# A minibinder for the fibronectin type-III domain of EphA2

One arginine stood out on our target, the fibronectin type-III domain of human ephrin type-A receptor 2 (EphA2). In the starting complex, that residue offered a salt bridge, a hydrogen bond and a packing surface. All structures and binding outcomes here came from computation, and none was measured.

Target sequence: PPSAPHYLTAVGMGAKVELRWTPPQDSGGREDIVYSVTCEQCWPESGECGPCEASVRYSEPPHGLTRTSVTVSDLEPHMNYTFTVEARNGVSGLVTSRSFRTASV

Starting binder, 91 residues: DNLYMIIQSDPTEDDLQERSQDLYDIILEFLEENPGYSGDITIEFFDENDEELASIIFYYNADGTYSYEVSEGYELDIDGDEMTFRPKDDN

Here is the predicted structure of the unmutated complex.
Amino acid sequence: PPSAPHYLTAVGMGAKVELRWTPPQDSGGREDIVYSVTCEQCWPESGECGPCEASVRYSEPPHGLTRTSVTVSDLEPHMNYTFTVEARNGVSGLVTSRSFRTASV
Amino acid sequence: DNLYMIIQSDPTEDDLQERSQDLYDIILEFLEENPGYSGDITIEFFDENDEELASIIFYYNADGTYSYEVSEGYELDIDGDEMTFRPKDDN
């Protein structure tokens, strides 16, 4: 399987975050690497966590990505988000996750 | 709005410096696109165990002046478009 994506960077402003990463150094011997981004959110007041609300929007569909960046928008203020990026070569993959907290507006 | 930036890097001095300069370049581009910005810009670096390694917070004022804070054990030097961010060394 490919190694995990490297240097996962989250650059946030307001209700948006741009996620960027570097392709895995070891592609697992294949050139058909694709990426998936998943989103969890945790509500600070209750501490409950779950899948991100459907209002969250991606600049591209967050599955089958072939580029190493995606912008996520329509995030809620004062919310803890965790984005996980998986690199797959068609059979298996590894993941890298980064938490991001939106600021108040 | 506040700008908040997070990066995961390997914990070498060269990686830290290179990544922090990349993020500073992004900050400079943001400020050019948003004249008169006032707010906080936060950079956080995490190690491979997902534990905080270092941080920088810039406090920008609308008139273009700013100050910054860095995490304990680190130092930051800014010279125009270049920044040096590294652990304090006791060589």
């Amino acid at each position: 399987p490919p190694s995990a994506p490297h240097y996962l960077t989250a650059v946030g402003m307001g209700a948006k975050v741009e996620l960027r990463w570097t392709p895995p150094q070891d592609s697992g011997g294949r050139e058909d690497i694709v990426y998936s981004v998943t989103c969890e959110q945790c509500w600070p007041e209750s501490g409950e966590c779950g899948p991100c609300e459907a209002s969250v929007r991606y600049s591209e569909p967050p599955h089958g990505l072939t580029r190493t960046s995606v912008t996520v928008s329509d995030l809620e203020p004062h919310m803890n988000y965790t984005f996980t990026v998986e690199a797959r070569n068609g059979v298996s993959g590894l993941v890298t996750s980064r938490s991001f907290r939106t600021a108040s507006v | 709005d506040n700008l908040y930036m997070i990066i995961q890097s390997d914990p070498t001095e060269d990686d830290l410096q290179e990544r922090s300069q990349d993020l500073y370049d992004i900050i400079l581009e943001f400020l050019e696109e948003n004249p008169g910005y006032s707010g906080d810009i936060t950079i956080e670096f995490f190690d491979e165990n997902d534990e905080e390694l270092a941080s920088i917070i810039f406090y920008y004022n609308a008139d273009g002046t700013y100050s910054y804070e860095v995490s304990e054990g680190y130092e930051l030097d800014i010279d125009g478009d270049e920044m040096t961010f590294r652990p304090k060394d006791d060589n």

The arginine was target Arg98. Near it, the binder's first strand paired with a target strand through backbone hydrogen bonds to target Ala10 and Gly12. Each trial mutated the best binder so far, the working design, and was compared with it.

Trial 1. Met5Phe+Ile6Thr changed that first strand. Binder Met5 had rested on target Val11, while Ile6 paired with target Ala10 and lay against target Arg98 and Phe100. With these mutations, the target was predicted to find the binder a looser partner. No reliable pose emerged, so added bulk and lost hydrophobic surface remained only possible causes.

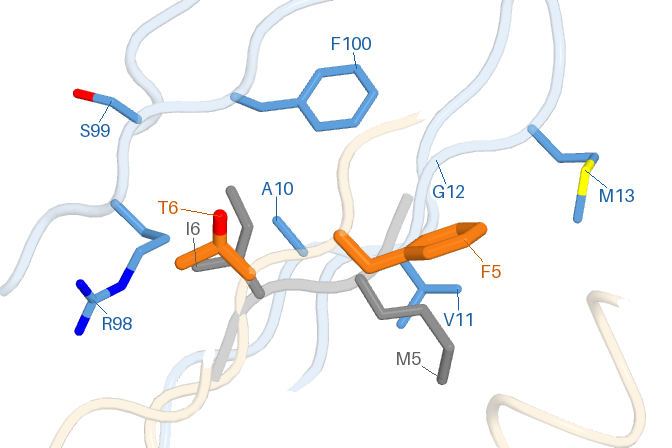
Met5Phe and Ile6Thr near target Val11, Arg98 and Phe100, with old side chains gray, new ones orange and target residues blue. Only one of the repeated predictions is pictured each time, with dashes for its possible hydrogen bonds; a bond that most other predictions lack is treated as absent in the text.

Trial 2. Next came Leu3Tyr+Ile7Tyr+Gln8Met+Arg19Leu. Binder Leu3 had touched target Val11 and Met13, Ile7 target Thr9, and Arg19 target Tyr7, while Gln8 hydrogen-bonded to target Arg98. The short version: worse predicted binding. The binder could not be placed with confidence, and no single mutation could be blamed.

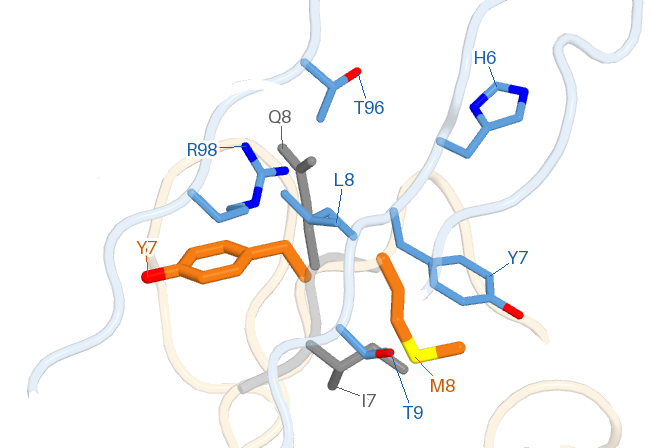
Ile7Tyr and Gln8Met near target Tyr7, Thr9 and Arg98.

Trial 3. Asn2Leu replaced a loop residue that had grazed target Gly12, Met13, Gly14 and Ala103. Introducing it lowered predicted binding. The resulting pose was uncertain, and those faint contacts did not explain the loss.

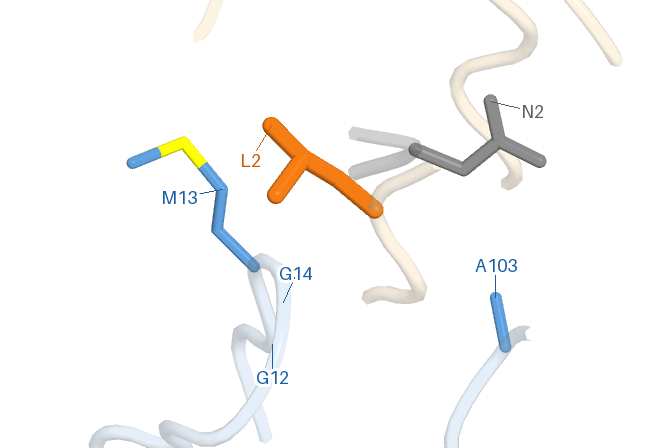
Asn2Leu laid onto the earlier pose, near target Gly12, Met13, Gly14 and Ala103.

Trial 4. Ile7Asp put a carboxylate in the first strand, where isoleucine had leaned on target Thr9. In summary, it was a predicted improvement, and it entered the working design. Binder Asp7 and Arg19 both now hydrogen-bonded to target Thr9, suggesting that polar partners suited this threonine in this pose.

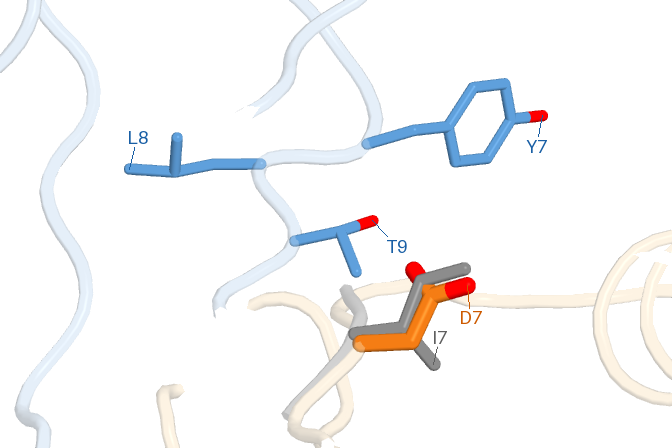
Ile7Asp beside target Tyr7, Leu8 and Thr9.

Trial 5. Leu3His+Asp15Ser+Asp47Ser+Asp50Glu altered the loops. Binder Asp50 had formed a salt bridge with target Arg98. The others had only brushed the target: Leu3 at target residues 11 to 13, Asp15 at target Tyr7, and Asp47 at target Arg98. The target was expected to find this variant a far looser partner. A disturbed salt bridge was plausible, but there was no dependable pose to check.

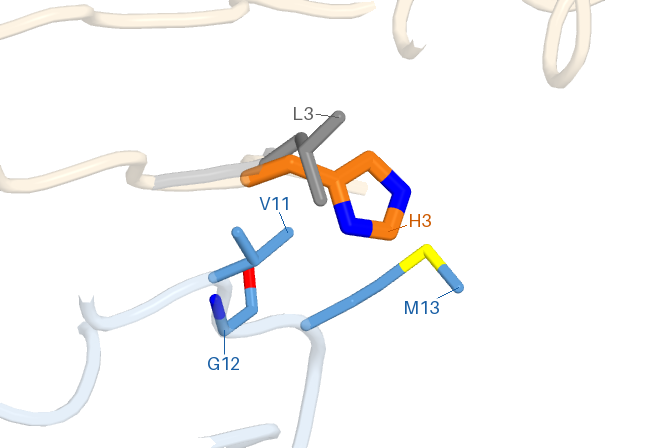
Leu3His laid onto the earlier pose, near target Val11, Gly12 and Met13.

Trial 6. Asp7Leu exchanged the strand residue that hydrogen-bonded to target Thr9 for a hydrocarbon of similar shape. In short, predicted binding was much worse. The pose was unresolved, but leucine's side chain cannot hydrogen-bond, and this version of the binder may have depended on that bond.

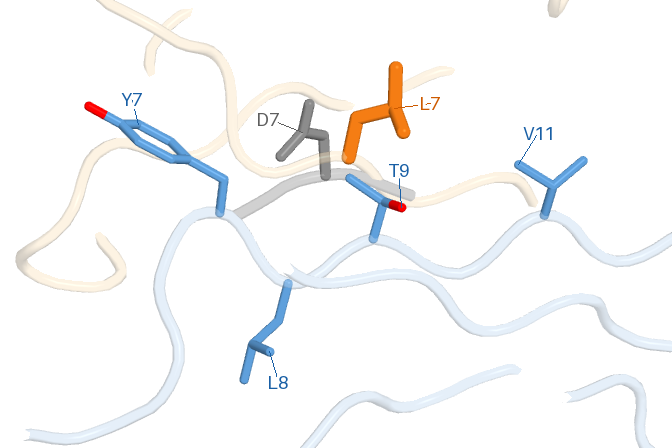
Asp7Leu near target Tyr7, Leu8, Thr9 and Val11.

Trial 7. Asp1Ser removed a negative charge from the binder's first residue, which had no lasting target contact. Introducing it reduced computed binding. No trustworthy pose resulted, and the contacts offered no explanation.

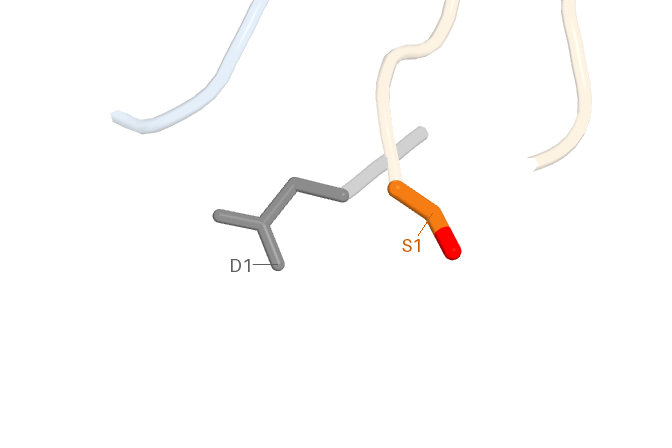
Asp1Ser laid onto the earlier pose, with no target residue close enough to draw.

Trial 8. Tyr4Leu+Asp7Leu+Pro11Val+Glu52Tyr combined strand and loop mutations. Binder Tyr4 had paired with target Gly12 and lain against target Phe100, and Asp7 had bonded to target Thr9. Neither loop residue had steadily touched the target. The summary: a large predicted improvement, and all four were carried forward. The pose shifted. Binder Leu7 took over Ile6's backbone bond to target Ala10 and settled against target Arg98 and Phe100. Binder Leu4 kept its backbone bond to target Gly12, and Met5 gained one there. Binder Ile6 moved onto target Val11, and Gln8 onto target Tyr7. The strand had apparently slipped by one residue, giving leucine an aromatic ring and an arginine's hydrocarbon stem as neighbours. Since Asp7Leu alone had fared badly, its value seemed to depend on its companions, perhaps on Tyr4Leu vacating target Phe100.

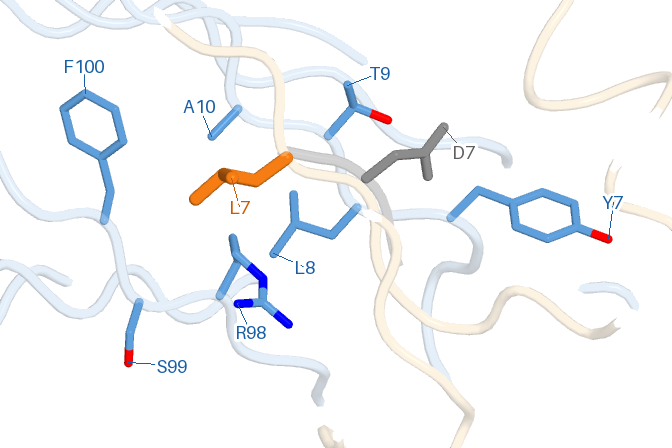
Asp7Leu with target Thr9, Ala10, Arg98 and Phe100.

Trial 9. Leu4Thr+Arg19Ile introduced two beta-branched residues. Binder Leu4 had paired with target Gly12, and Arg19, in the first helix, had rested on target Tyr7. The target was predicted to find this a looser partner. Both contacts survived, and binder Leu7 and Gln8 gained others. However, binder Leu7 and Ser9 lost contacts with target Arg98, and Ile26 with target Arg20, which may have outweighed the gains.

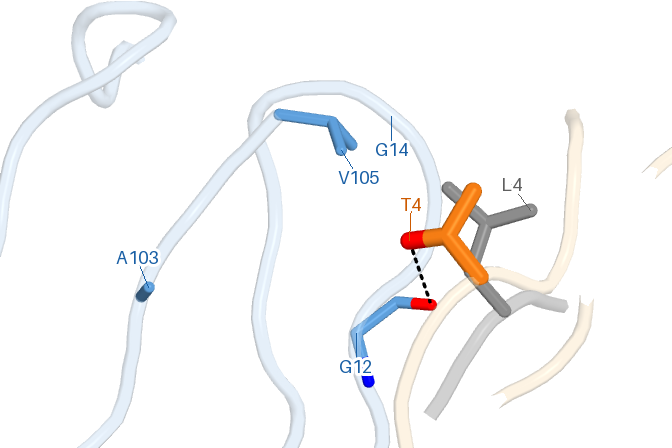
Leu4Thr near target Gly12, Gly14, Ala103 and Val105.

Trial 10. Leu7Ser+Asp15Asn+Ile26Val+Phe46Leu ranged across the interface. Binder Leu7 had touched target Phe100 and, with second-strand Phe46, target Arg98. Binder Asp15 had hydrogen-bonded to target Tyr7, and helical Ile26 had covered target Val11 and Arg20. The short version: much worse expected binding. Binder Ser7 kept the backbone bond to target Ala10, but those other contacts faded, and target Arg98 lost its bonds to binder Ser9 and Asp50. Strand pairing probably could not compensate for so much lost side-chain contact.

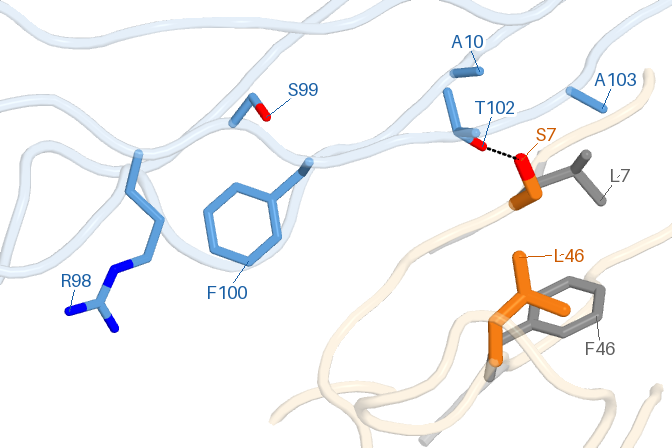
Leu7Ser and Phe46Leu near target Ala10, Arg98 and Phe100.

Trial 11. Arg19Gly removed the helical side chain lying against target Tyr7. Introducing it sharply lowered predicted binding. That contact vanished, binder Gln8 lost its packing against target Thr9, and binder Leu7 and Ser9 lost contacts with target Arg98. The tyrosine ring probably benefited from a long neighbour, and glycine may also have loosened the helix.

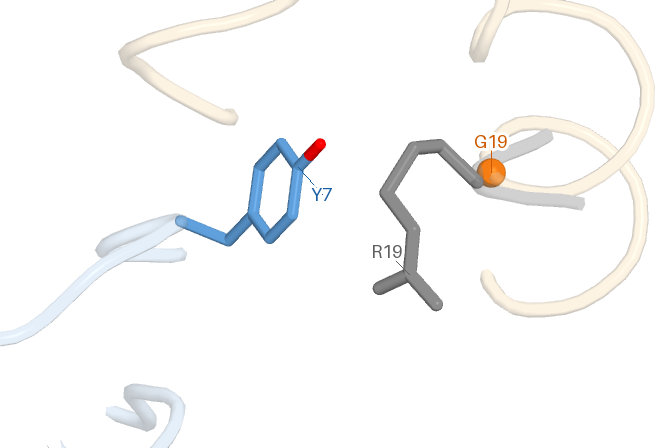
Arg19Gly beside target Tyr7.

Trial 12. In Asn2Leu+Leu7Phe+Arg19His+Ile26Val, the asparagine had skimmed target residues 12 to 14. Binder Leu7 had met target Arg98 and Phe100, Arg19 target Tyr7, and Ile26 target Val11 and Arg20. In summary, this was a large predicted setback. Binder Leu2 reached target Met13, and His19 stayed on target Tyr7. Binder Phe7 retained target Ala10 and Phe100 but not Arg98, which also lost its bond to binder Ser9. Binder Val26 only grazed target Arg20. Those losses may have mattered most, though no mutation was isolated.

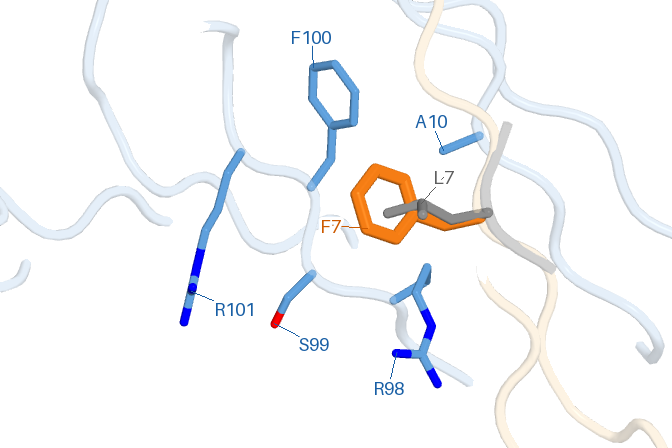
Leu7Phe near target Ala10, Arg98 and Phe100.

Trial 13. Gln8Lys put a positive charge on a strand residue that had touched target Tyr7 and hydrogen-bonded to target Thr9. With lysine there, the target was predicted to find the binder a far looser partner. Binder Lys8 paired with target Ala10 in place of Leu7 and met target Phe100. Binder Asp10 gained a salt bridge to target Arg98, but Ile6 left target Val11. The strand seemed to have slipped again, into a poorer hydrophobic fit.

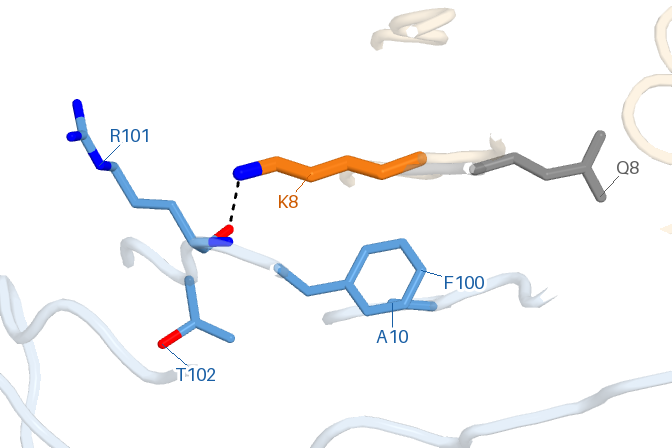
Gln8Lys near target Ala10 and Phe100, with the old binder laid onto the new pose.

Trial 14. Leu3Ser+Asp77Glu changed a loop residue that had brushed target Val11, Gly12 and Met13, and a fifth-strand residue without steady target contact. Briefly, predicted binding was better, and both joined the working design. Binder Ser3 remained marginal and Glu77 unengaged. Binder Leu4 gained packing against target Met13, while Leu7 lost its packing against target Arg98. The new hydrophobic contact may have helped, but neither mutation could be credited alone.

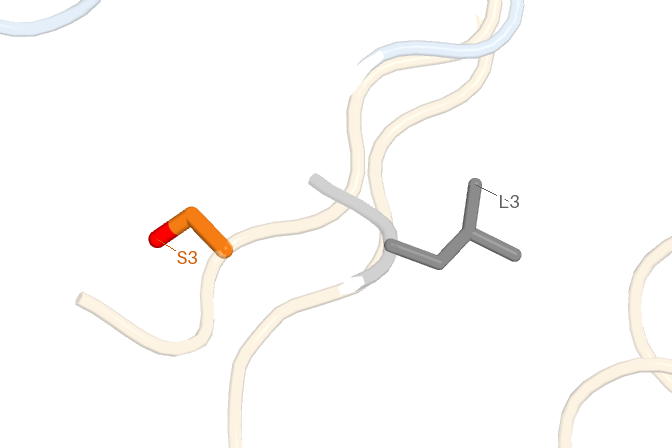
Leu3Ser, with the old binder laid onto the new pose and no target residue close enough to draw.

Trial 15. Glu32Ala+Glu82Thr removed charges from the first helix and sixth strand, at positions without steady target contact. Introducing them left predicted binding about the same, and they were not kept. Neither new residue engaged the target, which probably explained the indifference.

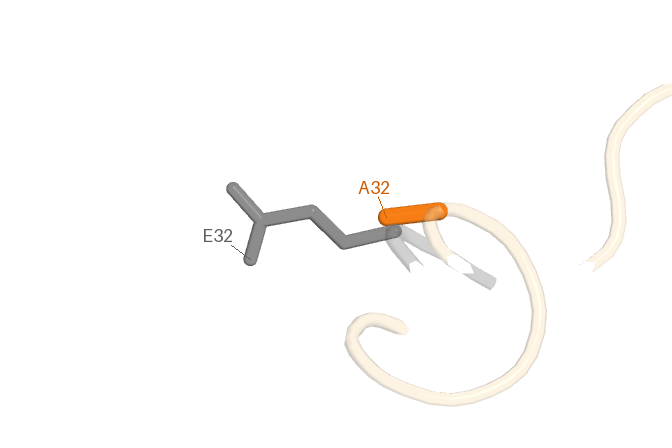
Glu32Ala, with no target residue near enough to show.

Trial 16. Ser9Pro+Asp15Glu+Arg19Ala+Asn49Asp followed. Binder Ser9, in the first strand, had paired with target Leu8 and hydrogen-bonded to target Arg98. Binder Asp15 and Arg19 had held target Tyr7, while loop residue Asn49 had no steady contact. The summary: a large computed setback. Binder Pro9, Glu15 and Ala19 scarcely reached the target, Asp49 stayed unengaged, and Asp10 lost its hold on target His6 and Tyr7. Proline has neither an amide hydrogen nor a hydroxyl, so it plausibly contributed, alongside the losses around the tyrosine.

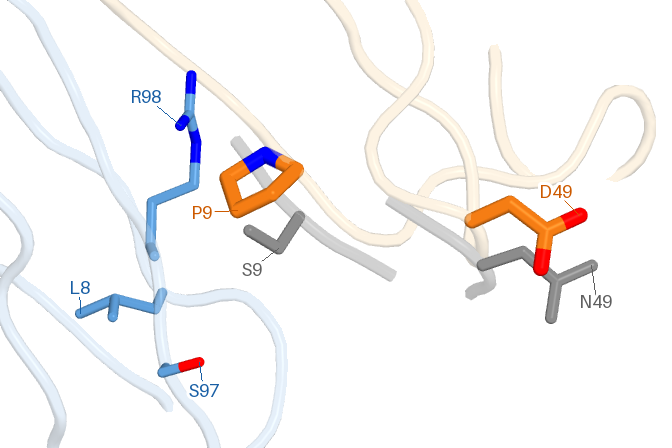
Ser9Pro and Asn49Asp with target Leu8, Ser97 and Arg98.

Trial 17. Leu4Met+Asp50Trp replaced the leucine lying on target Met13 and the aspartate bridging to target Arg98. The target was expected to find this a looser partner. Binder Met4 turned to target Val11, and Trp50 only skimmed target Arg98 and Ser99. Losing the charge pair was a likely cause, though the altered packing could also have mattered.

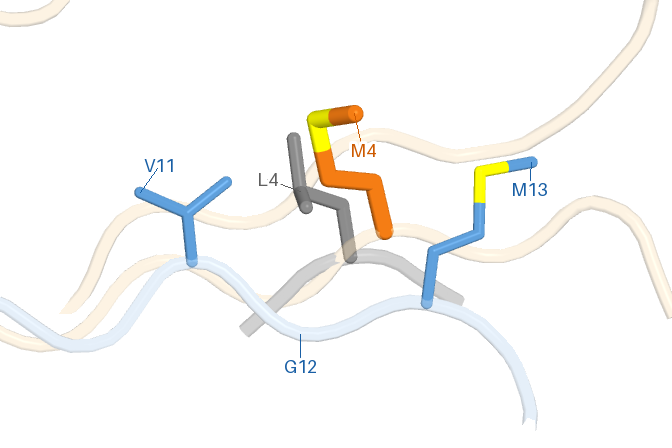
Leu4Met near target Val11, Gly12 and Met13.

The best design overall came from trial 14 and carried Leu3Ser+Tyr4Leu+Ile7Leu+Pro11Val+Glu52Tyr+Asp77Glu relative to the start. Its predicted binding was far better, and its interface was modelled with confidence.

Final sequence: DNSLMILQSDVTEDDLQERSQDLYDIILEFLEENPGYSGDITIEFFDENDEYLASIIFYYNADGTYSYEVSEGYELEIDGDEMTFRPKDDN

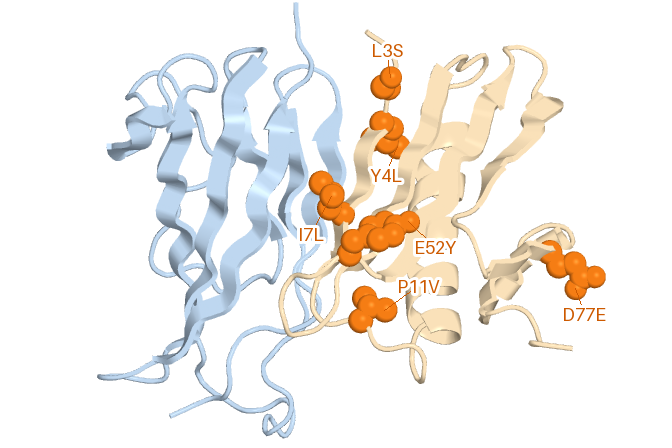
The whole final complex, with the target pale blue, the binder pale orange and side chains that differ from the start as orange spheres.

So what did this target want? The predictions favored a paired strand, with binder Met5, Leu7 and Ser9 bonded to the backbone of target Gly12, Ala10 and Leu8, respectively. They favored hydrophobic side chains around it: binder Leu7 on target Phe100, binder Ile6 and Ile26 on target Val11, and binder Leu4 and Phe30 on target Met13.

Elsewhere they favored mixed chemistry. Target Arg98 took a carboxylate, a hydrogen-bond partner and an aromatic ring from binder Asp50, Ser9 and Phe46. Target Tyr7 was surrounded by binder Gln8, Asp10, Asp15 and the long Arg19, with the neutral glutamine also bonding to target Thr9.

The predictions argued against lysine at binder position 8 and glycine at 19. Less directly, through combined mutations, they discouraged proline at 9, serine or phenylalanine at 7, a smaller residue at 26, and replacing Asp50. Finally, binder position 7 suited aspartate in one pose and leucine in another, so the favored side chain appeared to depend on how the strands lined up.